# Nanobody substitutions at the interface with a TusA family sulfurtransferase

The target was a sulfurtransferase TusA family protein from Colwelliaceae.

Target sequence: MKKHLEYDATAEKCPVPLVQTKLLIRQLESGQALKVLLTDPGSIQDIPKFLTMKGIRFELNKYRQNIVELTLWGN

Starting nanobody, numbered sequentially along the chain: EVQLVESGGGLVQAGDSLRLSCTASGRGLNISFMAWFRQAPGKEREFVSVILRSDGSTDYADSVRGRFSISADSAKNTVYLQMNSLKPEDTAVYYCAVSLQDPRTRRIRGFGSGHWGQGTQVTVSS

Predicted complex (target, then binder):
């Protein structure tokens, strides 16, 4: 089944969202999406930097007022 | 509605070992990850180690790799941290944390989503 994983990090601050995202990426099957909800400004900057460095495809979208949705895909 | 109780801290000399334990309790817990974090005075809380409930795989911060070992009791909601070759820079309050997964939606909530315990103090003198 190619169901996406969801991770709600809106109550969390750096470094937890980055640490947890790294762990969840290891659980992804190839082509499976992970959606992360973020509010912490440090995490919103640090996670895309990490994904870029690792060559992992991702998208950032406004989810709600102060919440960013990051979608990434397993290689 | 999760409660976390850390124990096993103390004052030790550089080179000594300590073993920390943590029990998570609460109604309807679906734990996916158990982890240790630490916070030294004046510093941000940092990741130490994690164990995955599903397959027992582990990971460590580079600063502790090779010296610390995480394990869990699969019959209990208990995680341990064996700390060997302790250094003064390991001095911190150590916190355990859990990541929960909603069994219906499968949505994951991260470590310490509003629920950090009081921690256990580890002090390493030189």

All structures and changes in binding described here came from computational prediction, and none was measured experimentally.

## CDR3 along the target's strand and loop

With the CDR3 substitutions Q101L/R106G, computed binding went up sharply. Binder Gln101 had lacked a steady partner, whereas leucine lightly touched target Leu5. Binder Arg106 had only grazed target Glu6, and glycine formed a main-chain hydrogen bond with it. Elsewhere, binder Trp116 gained a hydrogen bond to target Glu12, while binder Arg107 and Ile108 lost contacts with target Asp8. Glycine's flexibility may have helped the loop pair with the target's strand, but neither substitution was tested alone. This variant became the parent.

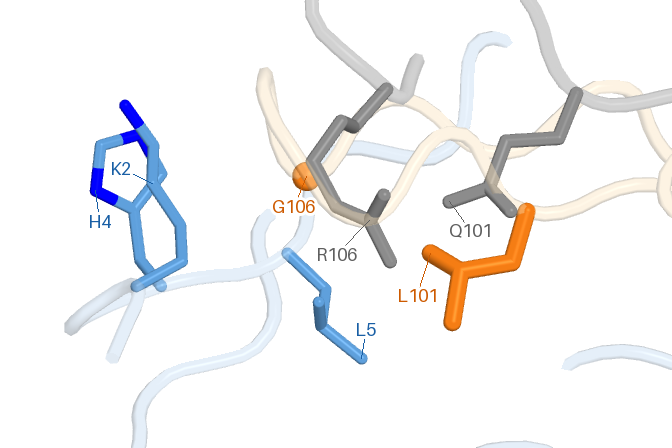
Q101L/R106G near target Lys2, His4 and Leu5, with old side chains in gray, new ones in orange and target residues in blue. Each close-up shows one of several predicted models, with close polar atoms joined by dashes; only those that persist from model to model count as bonds in the text.

The R109Q variant, also in CDR3, was expected to be a much weaker binder and was set aside. Binder Arg109 had no persistent contact with the target, yet with glutamine the complex could not be modelled reliably. The contacts did not explain this result.

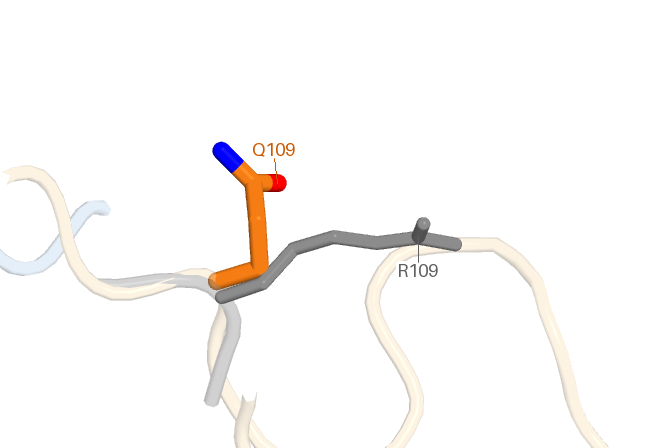
R109Q, with no target residue near enough to be drawn.

For S113P, computed binding went down steeply, and the parent was retained. Binder Ser113 had made a backbone hydrogen bond to Glu12 in a target loop, whereas the proline variant had no dependable placement. Proline lacks an amide hydrogen and restricts the backbone, either of which could have disturbed this part of CDR3.

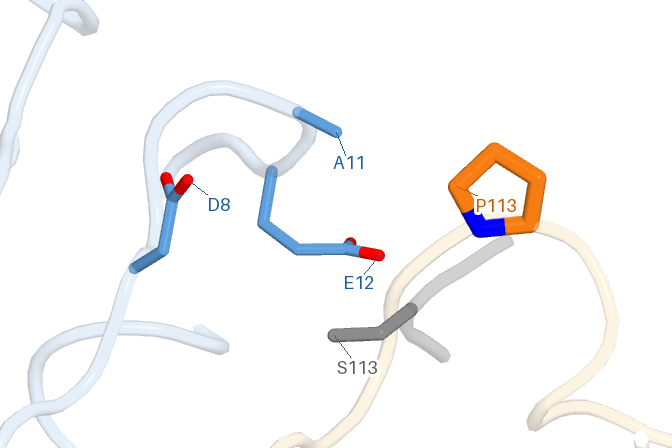
S113P laid onto the parent's pose, beside target Asp8, Ala11 and Glu12.

At the neighboring position, G112S made computed binding go up by a large margin. Binder Gly112 had only brushed target Glu12. Serine lay against target Ala11 and hydrogen-bonded to Glu12 through both backbone and side chain, suggesting that a small hydroxyl group suited this acidic loop. The pose also shifted: binder Glu44 gained a salt bridge to target Lys13, and binder Phe33 lost contact with target Gln27 while reaching Gln20. The gain may therefore have extended beyond the serine itself. G112S was carried forward into the new parent.

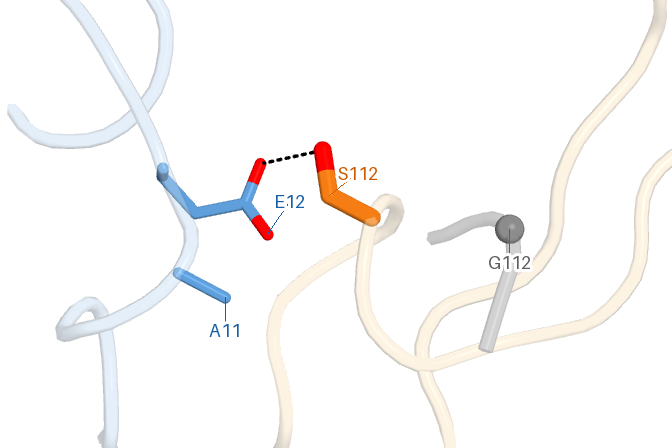
G112S beside target Ala11 and Glu12, with the previous binder laid onto the new pose.

Changing that serine again, as S112D, gave a variant expected to be a far weaker binder. The serine's contacts with target Ala11 and Glu12 gave way to an uncertain binding arrangement. Aspartate would replace a hydrogen-bond donor with a negative charge next to Glu12, a likely source of repulsion. Serine was kept.

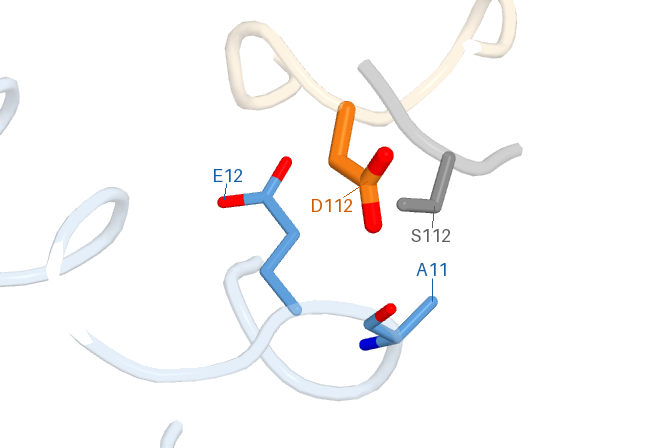
S112D next to target Ala11 and Glu12.

With S112P, computed binding also went down heavily. Proline held no lasting contact where serine had engaged target Ala11 and Glu12. The salt bridge from binder Glu44 to target Lys13 disappeared, as did the hydrogen bond from binder Ser99 to target Gln20. Position 112 thus appeared to favor a small, neutral residue able to donate hydrogen bonds, and the parent stood.

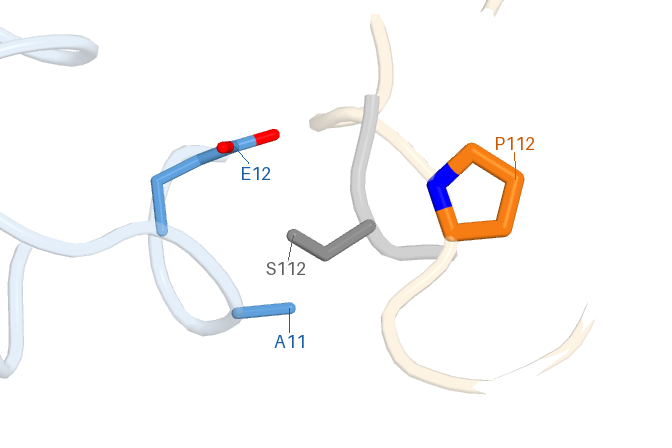
S112P alongside target Ala11 and Glu12.

## CDR2 and CDR3 at the strand and helix

The T58I/G110L variant was expected to be a much weaker binder and was dropped. In the parent, Thr58 of CDR2 just reached target Leu23, while Gly110 of CDR3 paired its backbone with target Asp8. The variant could not be positioned with confidence. Leucine may have crowded the close approach that glycine allowed, although the paired substitutions left the cause unresolved.

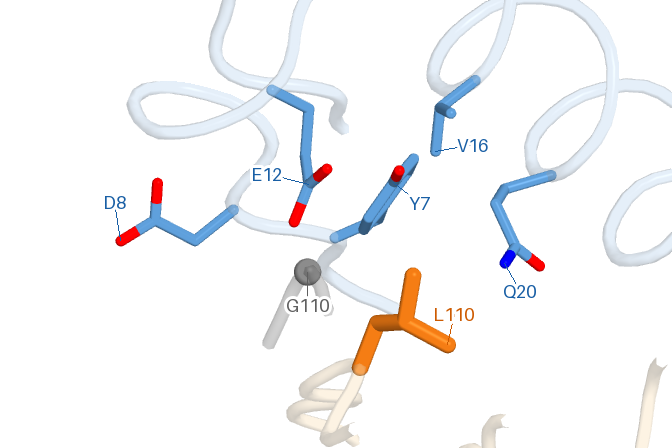
G110L among target Tyr7, Asp8, Glu12, Val16 and Gln20.

When G110D was made alone, computed binding went down substantially. Aspartate preserved the glycine's main-chain bond to target Asp8, added a hydrogen bond to the backbone of target Ala11, and rested against Ala11 and Glu12. However, it brought its negative charge close to that of Glu12, and binder Ser99 lost its bond to target Gln20. Repulsion and added bulk plausibly outweighed the new contacts, so glycine stayed.

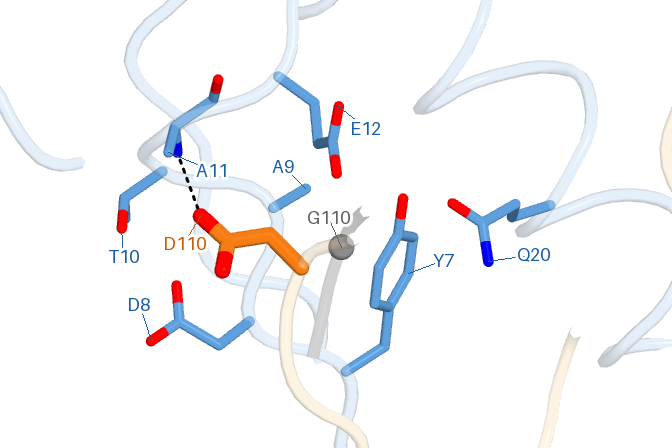
G110D with nearby target residues, including Asp8, Ala11 and Glu12.

In CDR2, L52N produced what was expected to be a far weaker binder. Binder Leu52 had lain against Leu23 and Gln27 on the target's helix, and with asparagine no reliable complex emerged. Asparagine is similar in size but polar, so it probably could not supply the same hydrophobic cover for Leu23. The substitution was not kept.

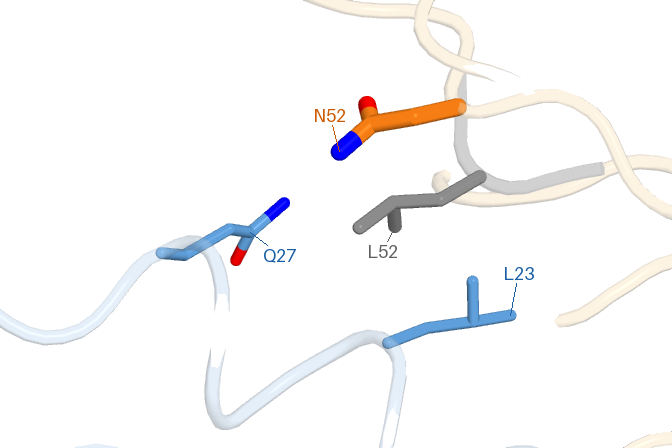
L52N facing target Leu23 and Gln27.

Computed binding went down sharply with F111P in CDR3, leaving the parent in place. Binder Phe111 had linked two target elements, its ring lying against Val16 and Gln20 of the helix and its backbone bonding to Glu12 of the loop. The proline variant's placement was uncertain. Losing the broad aromatic surface and constraining the backbone could both have contributed.

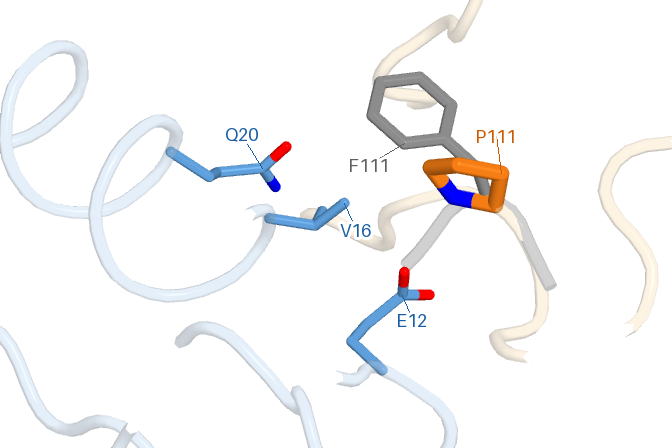
F111P near target Glu12, Val16 and Gln20.

The CDR3 pair I108L/F111T was likewise expected to be a much weaker binder. In the parent, Ile108 formed main-chain hydrogen bonds with target Glu6 and Asp8, while its side chain met target Tyr7 and Leu24. Neither these contacts nor those of binder Phe111 could be followed in the variant, whose pose was unreliable. Leucine lacks the β-branching that favors an extended strand, and threonine offers far less nonpolar surface than phenylalanine. Either might have been responsible, and neither was retained.

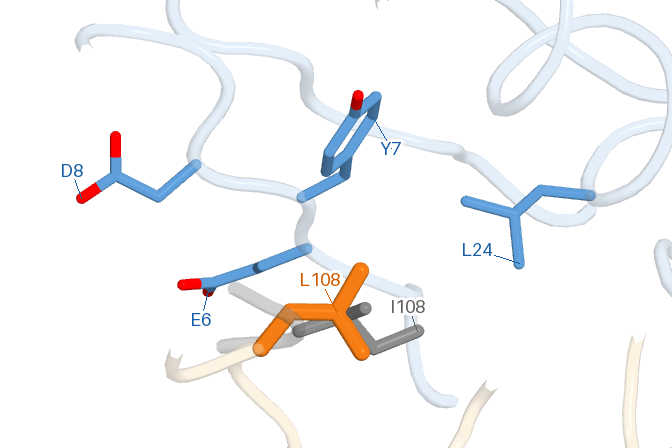
I108L laid onto the parent's pose, with target Glu6, Tyr7, Asp8 and Leu24.

## Around the target's helix

S57T, in CDR2, left computed binding essentially unchanged. Binder Ser57 had rested against target Arg26. Threonine kept that contact, added a hydrogen bond to Arg26 and reached target Leu23, while binder Gly106 regained its main-chain bond to target Glu6. These additions brought no clear predicted benefit, and the parent kept its serine.

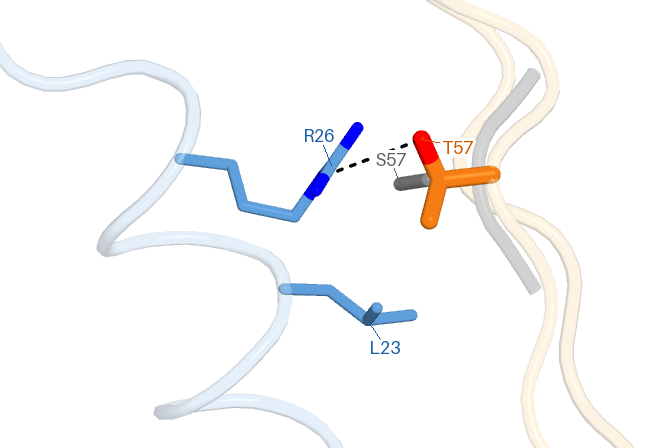
S57T beside target Leu23 and Arg26.

With S99Y in CDR3, computed binding went down a long way. Binder Ser99 had hydrogen-bonded to target Gln20, but the tyrosine variant yielded no trustworthy arrangement. Although tyrosine also carries a hydroxyl, it holds it at the end of a large ring that probably did not fit here. The variant was discarded.

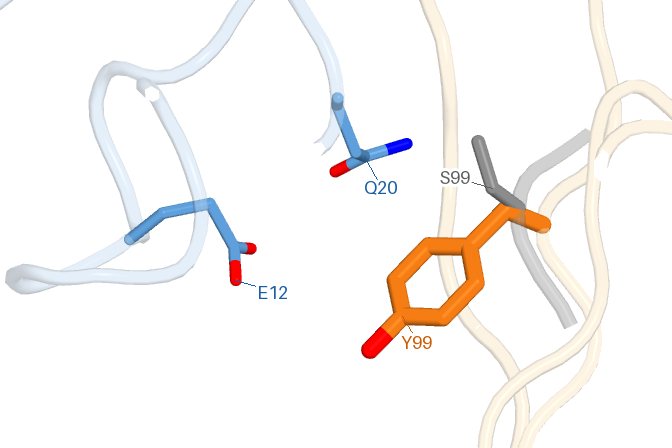
S99Y laid onto the parent's pose, near target Glu12 and Gln20.

The S57Q variant was expected to bind about as well as the parent and was not adopted. Like threonine, glutamine extended the serine's contact with target Arg26 to include a hydrogen bond, and it also touched target Leu23. Position 57 seemed to tolerate neutral polar side chains of different lengths, perhaps because bonding to an exposed arginine gains little over bonding to water.

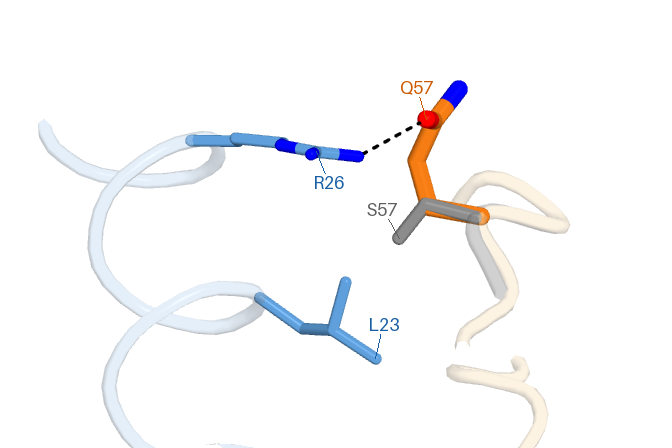
S57Q next to target Leu23 and Arg26.

For L52R/R107F, spanning CDR2 and CDR3, computed binding went down markedly. Binder Leu52 had covered target Leu23 and Gln27. Binder Arg107 had formed a salt bridge with target Glu6, hydrogen-bonded to target Tyr63, and lain against Asp8 and Leu37. The model could not settle on a complex for the variant. It placed a charge at a hydrophobic contact and removed one from an acidic patch, both plausible penalties that could not be separated. The parent was unchanged.

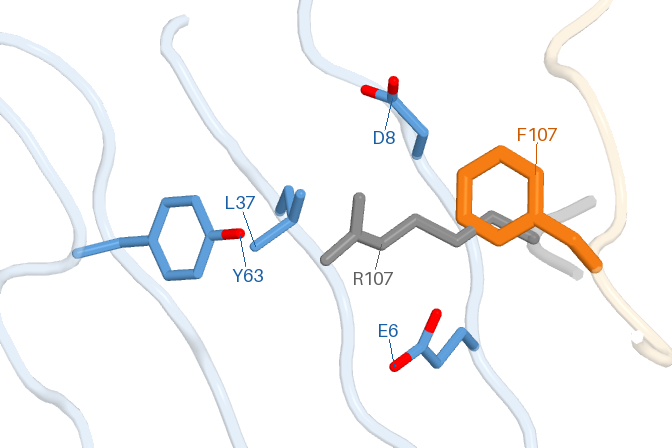
R107F among target Glu6, Asp8, Leu37 and Tyr63.

In CDR1, S32L gave a variant expected to be a stronger binder. Binder Ser32 had no regular target partner, whereas leucine made glancing contact with target Leu24. Binder Gly106 also recovered its main-chain bond to target Glu6, and binder Ser57 lost contact with target Arg26. Leucine may have extended the nonpolar surface facing the helix, though so light a contact explained the gain only in part. This variant became the parent.

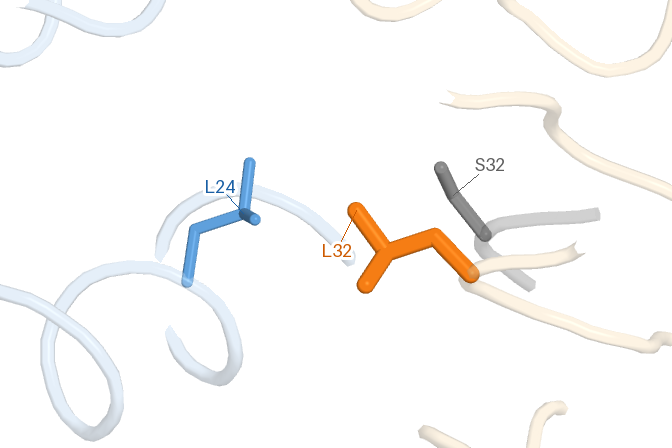
S32L near target Leu24.

Computed binding held about level with T58L in CDR2, which was not carried forward. Leucine, like threonine before it, only skimmed target Leu23, and the salt bridge from binder Asp59 to target Lys22 was lost. This tolerance suggested that G110L had been the more damaging half of T58I/G110L, although isoleucine at 58 was never tested alone.

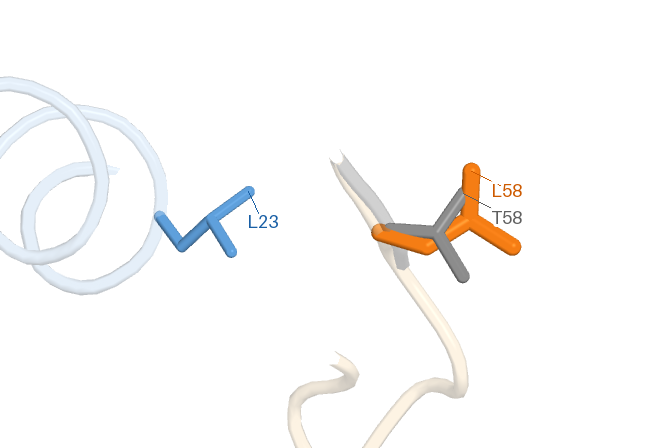
T58L beside target Leu23.

The CDR1 variant F33N was expected to be a far weaker binder. The ring of binder Phe33 had spanned target Gln20, Leu23 and Leu24, whereas asparagine offered only a hydrogen bond to Gln20. Binder Val50 and Ser57 gained contacts with the helix, but binder Asp55, Asp59 and Gly110 lost bonds to target Gln27, Lys22 and Asp8, respectively. A polar bond apparently could not replace aromatic cover of the leucines, and phenylalanine was retained.

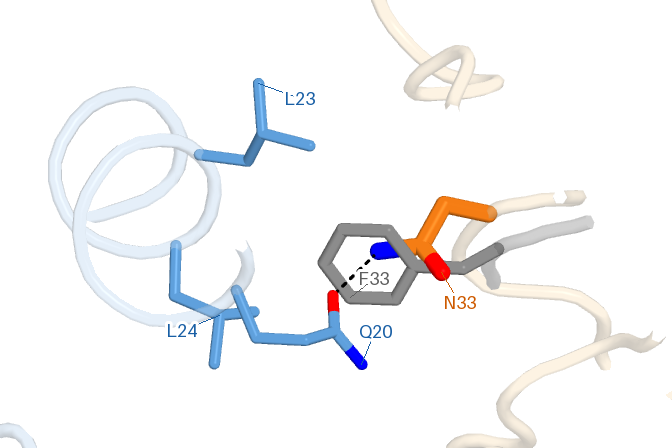
F33N facing target Gln20, Leu23 and Leu24.

With S99N/L101F in CDR3, computed binding went down, and the parent was kept. Asparagine preserved the hydrogen bond from binder Ser99 to target Gln20, and phenylalanine lay more fully against target Leu5 than binder Leu101 had. These contacts did not account for the decline, which could not be assigned to either substitution.

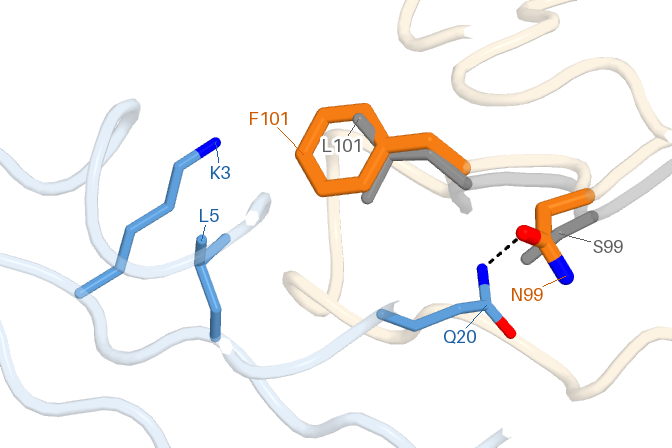
S99N/L101F with target Lys3, Leu5 and Gln20.

## The interface as a whole

The best design carried S32L/Q101L/R106G/G112S. It was expected to be a much stronger binder than the starting nanobody, and its interface was modelled with confidence.

Final sequence: EVQLVESGGGLVQAGDSLRLSCTASGRGLNILFMAWFRQAPGKEREFVSVILRSDGSTDYADSVRGRFSISADSAKNTVYLQMNSLKPEDTAVYYCAVSLLDPRTGRIRGFSSGHWGQGTQVTVSS

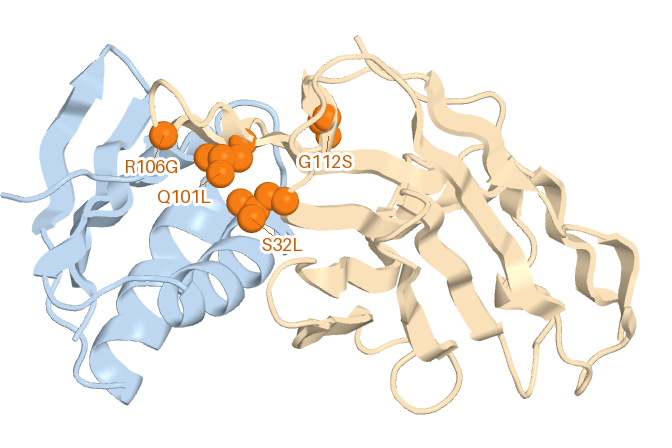
The final complex, with the target in pale blue, the binder in pale orange and side chains that differ from the start as orange spheres.

Along the target's strand, the predictions favored a CDR3 that paired its backbone with Glu6 and Asp8 through Gly106, Ile108 and Gly110. Binder Arg107 complemented the charge of Glu6, and Ile108 supplied a branched hydrophobic side chain against target Leu5, Tyr7 and Leu24, although neither was varied alone. At the target's Ala11–Glu12 loop, a small, neutral hydrogen-bond donor was preferred at binder position 112.

On the target's helix, the predictions favored nonpolar cover: binder Phe33 and Leu52 over Leu23 and its neighbors, Phe111 against Val16 and Gln20, and leucine at 32 near Leu24, with compact Ser99 bonding to Gln20. Framework Phe37 and Phe47 added contacts around target Val16, while binder Glu44, Asp55 and Asp59 paired with target Lys13, Arg26 and Lys22. Binder positions 57 and 58 were tolerant but offered no predicted gain.

The predictions argued against acidic residues at binder positions 110 and 112 beside target Glu12, proline at 111 to 113, a bulky ring at 99, and polar replacements for Phe33 or Leu52. They also favored keeping binder Arg109, despite its lack of a steady target contact.